Nanobody variants against a bacterial SCP2 domain-containing protein

A methionine on a helix of the target, a bacterial SCP2 domain-containing protein, meets side chains from both CDR1 and CDR3 of this nanobody. All structures and binding outcomes here are computed predictions, untested by experiment.

Target sequence: MSLQILTDRITSILGTDSGLDATIKFKTDEGYVFIDSKVVPHTISNLDEDAECTFDVSVKNALKLLEGDLNPMMALMTGKLKIEGDMGVAMTIAKRFGGK

Starting nanobody: QVQLQESGGGLVQAGGSLRLSCTTSGFTSPYYIDSWFRQAPGEEREFVGEISSDNGRTRYADSVKGRFTISRDNAKNTFYLQMNSLKTEDTAVYYCAREDVLLFLSPNPDYLGPWGQGTQVTVSS

Structure prediction before any mutation:
């Protein structure tokens, strides 16, 4: 249930064409959210596929990040969020969604 | 804060090769991109290439693709720019930089670390 809430929230935020041009995965305590933003419309699934950039985070903390209730820098500093893979993709996401 | 120092520049004939080094020191997170930039006299600083901290993926400006290669030696806290098939148009001061995801996400981000003095590369015909 909470993984589906996270999946639906990510789908809503990205829309059908986010412009990210990347493969992204959320690896959570409840499963995976895999996004292929290199295609239009974007594909989103709960399968464990290889991604250019992976965010290791609990579903609870992922929802807090998306809702603005958890600061991304603090999440990285405290280990609530970890990033694996292409830091260029991570930086692009941060630049698109990390500002105010 | 990270500190970076460029070295290895010099005078080289067109068609020749040169390897630049960038030694890093100080605190950094595990989430960063190491980059090379260059600036010719009277020009703006331009991107040359980058390497990701985690998976080592590289990306290059079109003007240098196929001729320049970035590599990293984590044991020496050093990353390199191997420049082959040099052209007179490659003449510039070369700078290295590190872009840290944590610093970017801070309230007052510094997108690139402080610039060093650079290292001069001069390609003669």
């Amino acid at each position: 249930m909470s993984l589906q809430i996270l999946t639906d929230r990510i789908t809503s935020i990205l829309g059908t064409d986010s412009g990210l041009d990347a493969t992204i995965k959320f690896k959570t305590d409840e499963g995976y959210v895999f996004i292929d933003s290199k295609v239009v419309p974007h594909t989103i699934s709960n399968l464990d596929e290889d991604a250019e950039c992976t965010f290791d985070v609990s579903v609870k903390n992922a929802l807090k990040l998306l809702e603005g209730d958890l600061n991304p820098m603090m999440a990285l500093m405290t280990g609530k969020l970890k990033i694996e893979g292409d830091m260029g993709v991570a930086m692009t996401i941060a630049k698109r969604f990390g500002g105010k | 804060q990270v500190q970076l120092q460029e070295s290895g520049g010099g005078l080289v004939q067109a068609g020749g090769s040169l390897r630049l080094s960038c030694t890093t020191s100080g605190f950094t997170s595990p989430y960063y991109i190491d980059s090379w930039f260059r600036q010719a006299p009277g020009e703006e600083r331009e991107f040359v290439g980058e390497i990701s901290s985690d998976n080592g993926r590289t990306r290059y400006a079109d003007s240098v693709k196929g001729r320049f290669t970035i590599s990293r030696d984590n044991a020496k806290n050093t990353f390199y720019l191997q420049m082959n098939s040099l052209k007179t148009e490659d003449t510039a001061v070369y700078y290295c930089a590190r872009e840290d995801v944590l610093l970017f996400l801070s309230p007052n981000p510094d997108y690139l670390g402080p610039w060093g003095q650079g290292t001069q590369v001069t390609v003669s015909s």

Numbering runs sequentially along each chain, with no antibody scheme, making that methionine Met91. The nanobody's CDR3 covers the target's helical surface from Pro72 to Met77 and from Met91 to Lys95. CDR1 lies against target Leu76, Ile83 and Met87, while CDR2 meets the loop at Gly85 and Asp86. Every mutation is in the nanobody, and each variant is compared with the baseline, the best design so far.

Relative to the starting baseline, p.Glu99Leu is predicted to bind worse. In CDR3, Glu99 rests against target Met91 and forms a salt bridge with Lys95. Leucine cannot pair with that lysine, which may explain the loss, though the variant has no reliable pose to inspect.

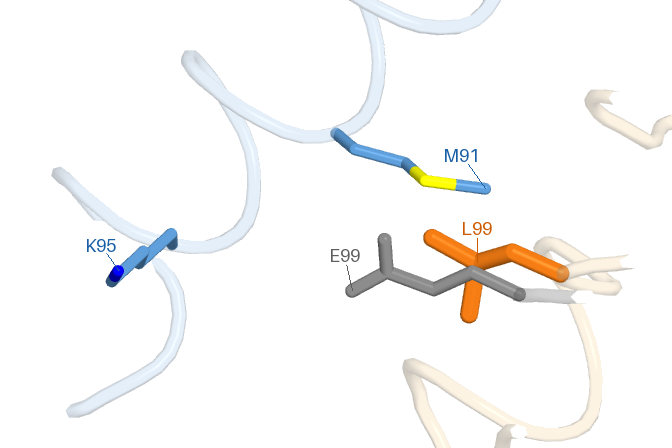
The p.Glu99Leu site with target Met91 and Lys95, showing the old side chain in gray, the new in orange and target residues in blue. Throughout, dashed lines are the polar contacts of just the one model drawn; the text follows the consensus of the predictions, so the two can differ.

The p.Asp100Trp variant is expected to show much weaker binding than the baseline. Asp100 only grazes target Met91, yet the variant cannot be placed with confidence. The indole may not fit, or the aspartate may help shape CDR3.

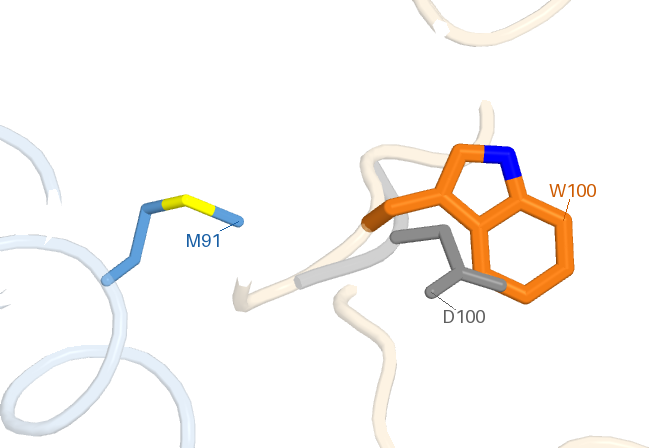
The p.Asp100Trp variant laid onto the earlier pose, beside target Met91.

The p.Leu105Ile mutation is predicted to impair binding severely. Leu105 in CDR3 sits against target Pro72, Met73 and Gly98, and with isoleucine no dependable pose emerges. Since both are equally large and hydrophobic, the position of the branch seems to matter.

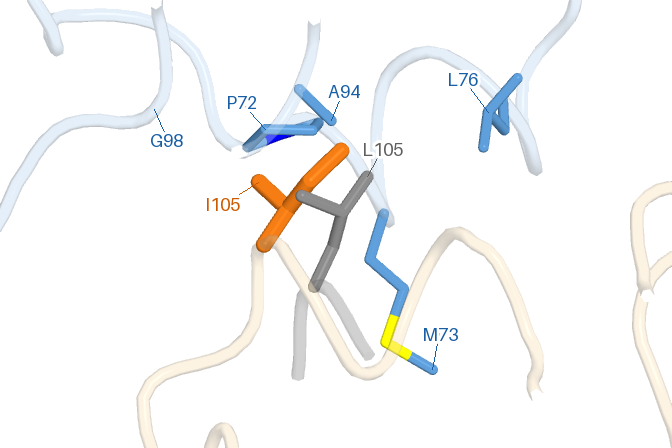
The p.Leu105Ile site among target Pro72, Met73, Leu76, Ala94 and Gly98.

The p.Ser106Val variant is expected to bind less strongly. Ser106 in CDR3 leans on target Met73, and valine leaves the binding mode uncertain. A bulkier, branched side chain may be awkward here.

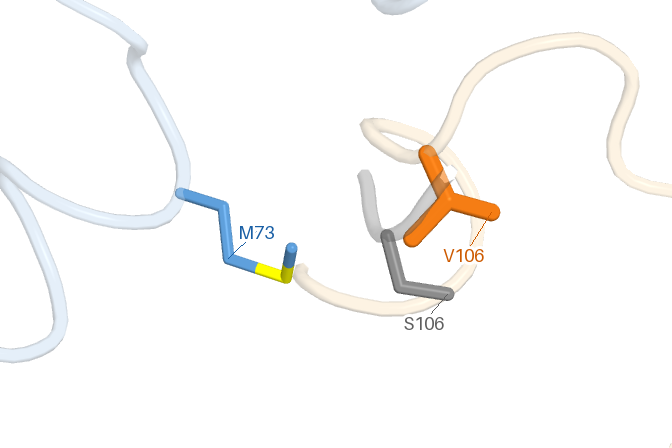
The p.Ser106Val site beside target Met73.

Combining p.Ser52Asn and p.Asp54Asn is predicted to disfavor complex formation strongly. In CDR2, Ser52 hydrogen-bonds to the target backbone at Met87, and Asp54 does so at Gly85. Such bonds need precise geometry, which may be why the variant lacks a convincing pose, but neither mutation can be blamed individually.

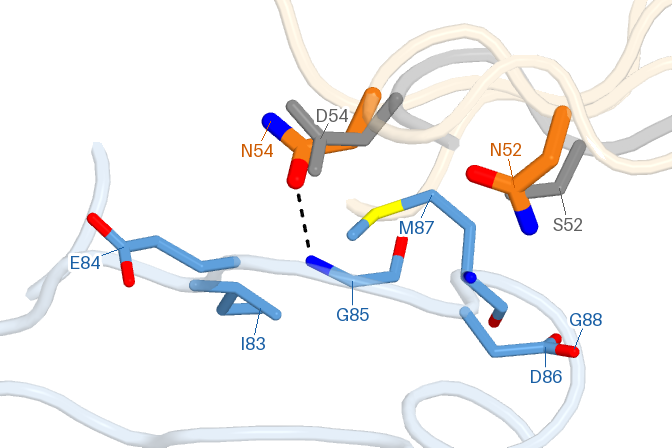
The p.Ser52Asn and p.Asp54Asn sites along target Ile83 to Gly88.

Predicted binding after p.Tyr32Trp is far weaker. Tyr32 in CDR1 merely brushes target Met87, and the variant's placement is unresolved. So light a contact does not explain the loss; perhaps the larger ring disturbs the nanobody's own loops.

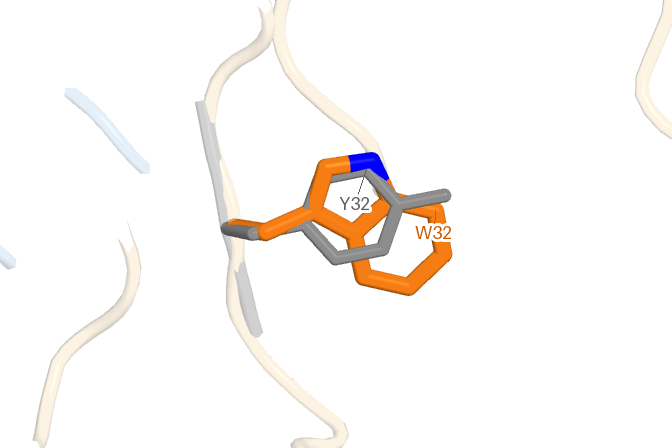
The p.Tyr32Trp variant laid onto the earlier pose, with no target residue close enough to draw.

Relative to the baseline, p.Leu102Gly is expected to bind about the same. Leu102 in CDR3 contacts target Leu76 and Met77, whereas glycine hardly reaches the surface. The pose shifts: nanobody Ser29 and Pro30 meet target Leu76, while the CDR2 hydrogen bonds to the target backbone disappear. Gains and losses may cancel, and the starting design remains the baseline.

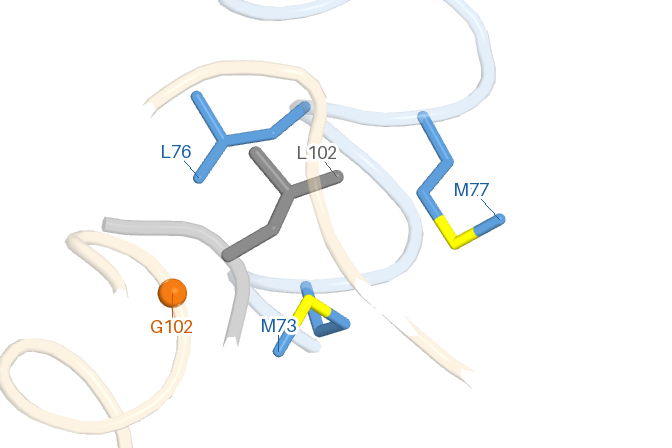
The p.Leu102Gly site with target Met73, Leu76 and Met77.

The p.Phe104Ala variant is predicted to show stronger binding than the baseline. Phe104 in CDR3 spans target Met91, Ala94 and Lys95, and alanine keeps only Met91. However, nanobody Pro30 now reaches target Leu76, and Tyr31 gains contact with target Lys82 and a hydrogen bond to the Ile83 backbone. Removing the ring may let CDR1 settle closer. This variant becomes the baseline.

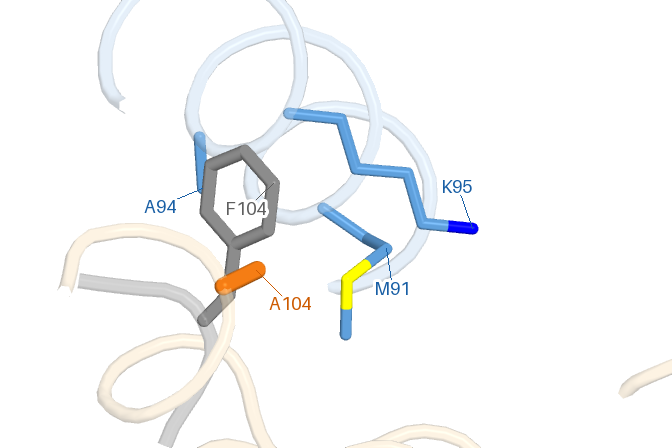
The p.Phe104Ala site, with the old binder laid onto the new pose, by target Met91, Ala94 and Lys95.

The p.Leu102Ala mutation makes essentially no difference to modelled binding. Leucine's packing against target Pro72, Met73 and Leu76 dwindles to glancing contact, and the new CDR1 interactions vanish. The contacts do not explain this tolerance, though it echoes the glycine result. Leucine stays.

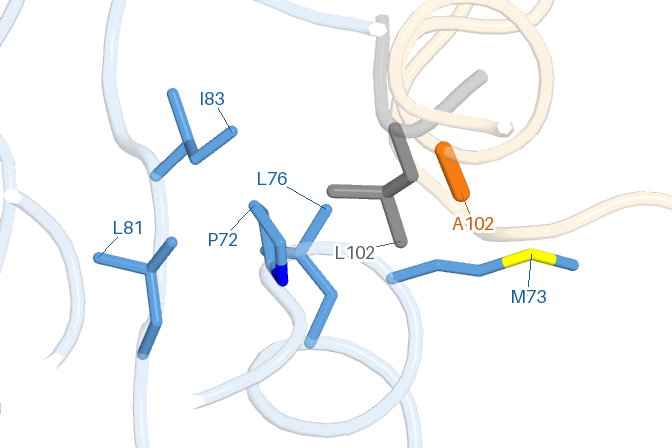
The p.Leu102Ala site with target Pro72, Met73, Leu76, Leu81 and Ile83.

The variant carrying p.Ala104Tyr and p.Ser106Ala is predicted to bind less strongly. Tyrosine covers target Met91, Ala94 and Lys95 as phenylalanine does, while residue 106 skims target Pro72 either way. An unfavorable ring at 104 is plausible, but the pair does not isolate it.

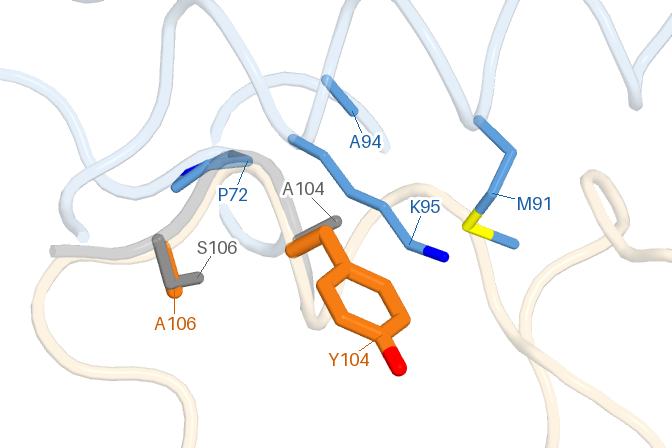
The p.Ala104Tyr and p.Ser106Ala sites with target Pro72, Met91, Ala94 and Lys95.

As modelled, the p.Asn55Thr mutation leaves complex formation unaffected. Both side chains rest on target Gly85, suggesting that either small polar residue suits this CDR2 position. The baseline keeps asparagine.

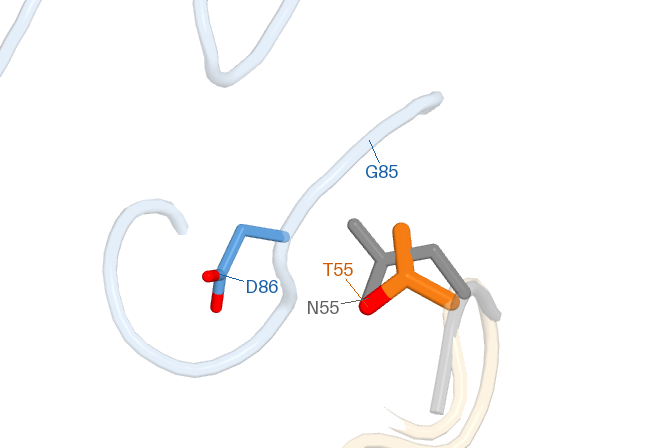
The p.Asn55Thr site beside target Gly85 and Asp86.

Binding after p.Leu105Ser is expected to be far weaker. In this baseline, Leu105 lies against target Pro72 and Ala94; serine yields no trustworthy pose. A short polar group presumably cannot cover that nonpolar patch, and the isoleucine result suggests that shape matters too.

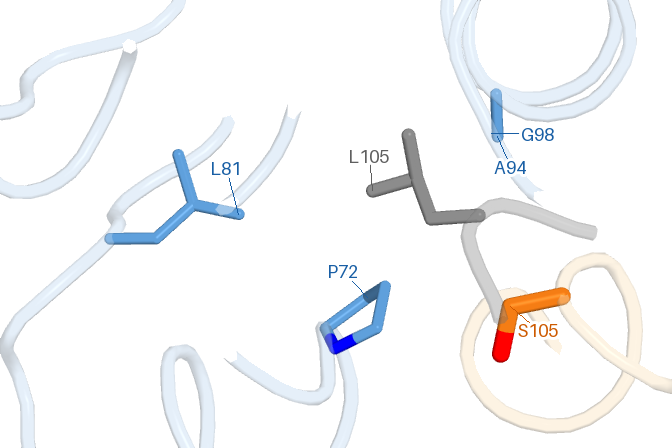
The p.Leu105Ser site among target Pro72, Leu81, Ala94 and Gly98.

Relative to the baseline, p.Ser53Arg is predicted to bind worse. Ser53 in CDR2 just reaches target Met87. Arginine finds no lasting partner, and CDR1 loses contacts with target Leu76 and Lys82 and its hydrogen bond to Ile83. The long charged side chain may unsettle the fit while offering nothing in return.

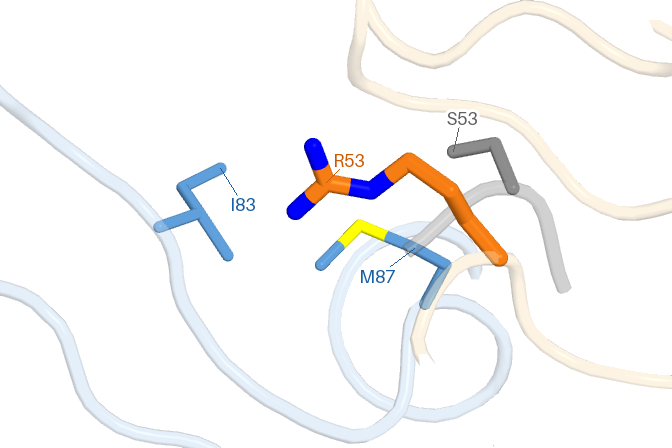
The p.Ser53Arg site near target Ile83 and Met87.

The p.Pro107Gly variant is expected to bind more strongly than the baseline. Pro107 in CDR3 has no consistent target contact, and glycine only brushes target Gly98, so contacts hardly account for the gain. A freer backbone may help neighboring residues seat themselves. The mutation joins p.Phe104Ala in the baseline.

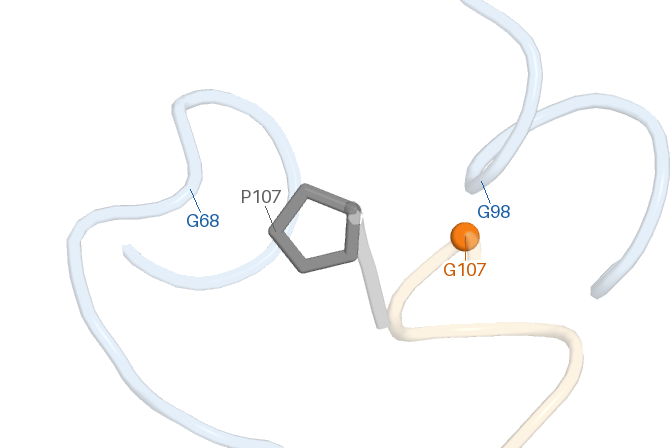
The p.Pro107Gly site with target Gly68 and Gly98.

The p.Ile33Leu mutation makes essentially no difference to computed binding. Either isomer at this CDR1 position covers target Met87, Gly88 and Met91, although nanobody Glu99 loses its packing against Met91. The exchange looks conservative, and the baseline is unchanged.

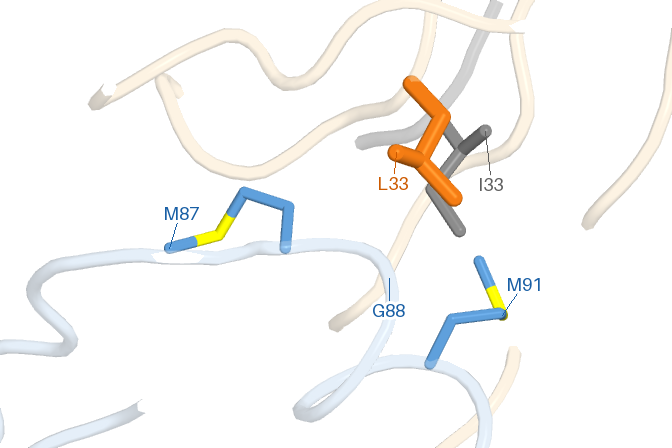
The p.Ile33Leu site against target Met87, Gly88 and Met91.

The p.Ala104Ser variant is predicted to bind much less strongly. Alanine now nestles against target Met91 and Ala94, whereas serine only grazes Met91 and Lys95. Nanobody Tyr31 also loses its hydrogen bond, and Val101 its contact with target Met87 and Ala90. A hydroxyl may be poorly accommodated on this largely nonpolar helix face.

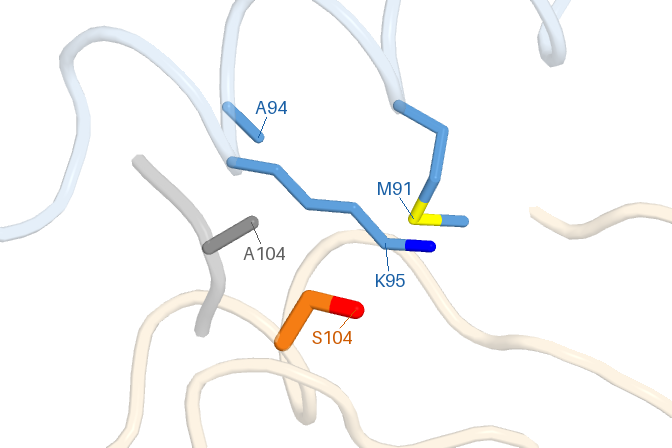
The p.Ala104Ser site with target Met91, Ala94 and Lys95.

The p.Ala104Leu mutation is expected to leave complex formation unaffected. Leucine keeps target Met91 and Ala94 and adds Lys95, but nanobody Tyr31 loses its hydrogen bond, and Ser52 and Val101 stop packing against target Met87. The added hydrophobic contact may just offset those losses. The baseline keeps alanine.

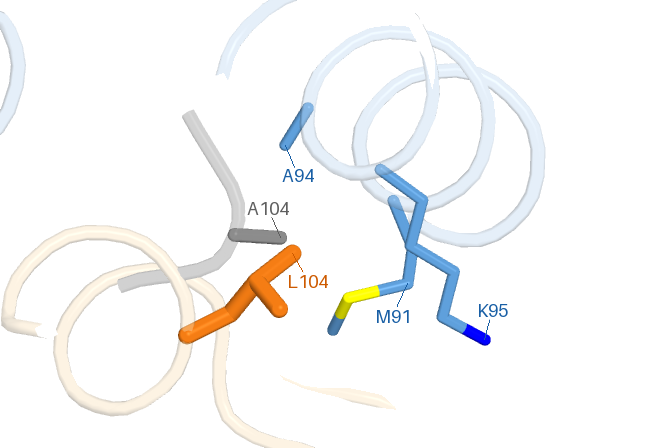
The p.Ala104Leu site with target Met91, Ala94 and Lys95.

Predicted binding after p.Ile33Leu and p.Ala104Leu together is stronger. Leu33 keeps target Met87 and Gly88 but gives up Met91, which Leu104 covers along with Ala94 and Lys95. Nanobody Leu102 gains target Met77, and Leu105 gains Met73 and Gly98, although the losses seen with p.Ala104Leu alone recur. Each mutation is neutral by itself, so the benefit seems to come from how they fit together around Met91. Both enter the baseline.

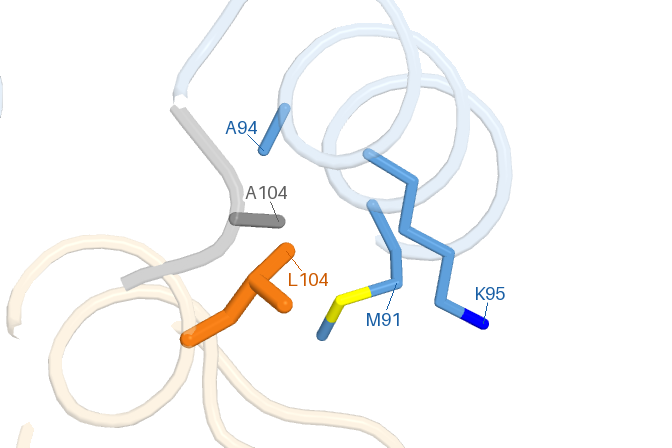
The p.Ala104Leu site in the double variant, with target Met91, Ala94 and Lys95.

Relative to that baseline, the variant with p.Ser53Trp and p.Leu102Val is expected to bind far worse. Ser53 lightly touches target Met87, Leu102 lies across target Met73, Leu76 and Met77, and the variant cannot be positioned reliably. The earlier arginine result casts suspicion on bulk at 53, but a branched valine at 102 could also contribute.

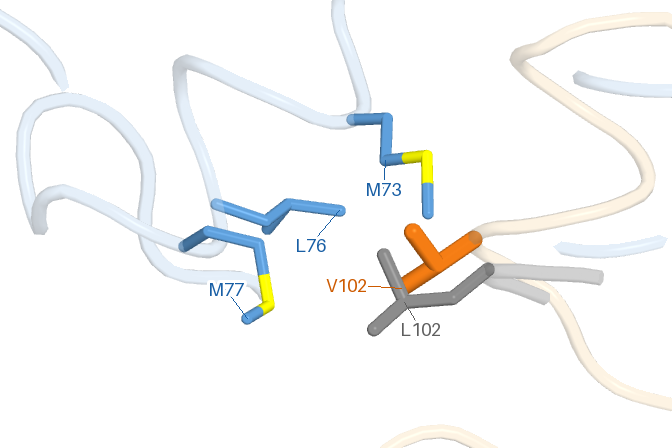
The p.Leu102Val site with target Met73, Leu76 and Met77.

The best design overall carries p.Ile33Leu, p.Phe104Leu and p.Pro107Gly relative to the start. It is predicted to bind far better than the starting nanobody, with moderate confidence in the modelled interface.

Final nanobody: QVQLQESGGGLVQAGGSLRLSCTTSGFTSPYYLDSWFRQAPGEEREFVGEISSDNGRTRYADSVKGRFTISRDNAKNTFYLQMNSLKTEDTAVYYCAREDVLLLLSGNPDYLGPWGQGTQVTVSS

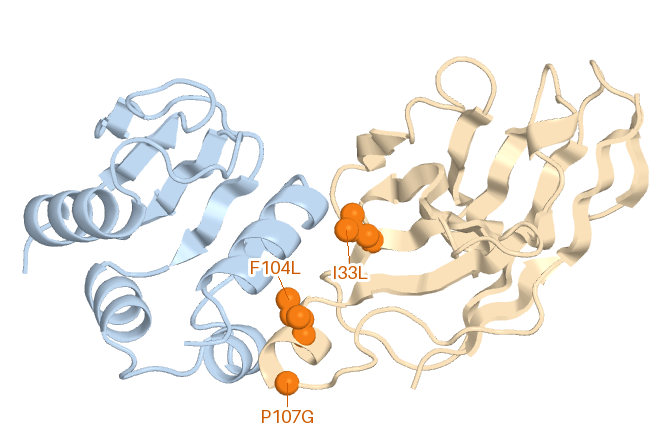
The final complex, with the target pale blue, the nanobody pale orange and side chains that differ from the start as orange spheres.

The predictions favor a binder that lays aliphatic side chains over the target's methionine-rich helices. Leu105, against target Pro72, Met73, Ala94 and Gly98, tolerates neither isoleucine nor serine. Position 104, over target Met91, prefers alanine or leucine, and does best as leucine paired with Leu33. Binder Tyr31, Val101 and Leu102 extend the nonpolar contact, though 102 can shrink without apparent cost, and glycine is favored over proline at 107.

Around that core, the models favor keeping Glu99 opposite target Lys95, and the Ser52 and Asp54 pair against the target backbone at Gly85 and Met87. They argue against serine or phenylalanine at 104, valine at 106, and larger side chains at 32, 53 and 100, where scant contact with the target does not seem to mean there is room to spare.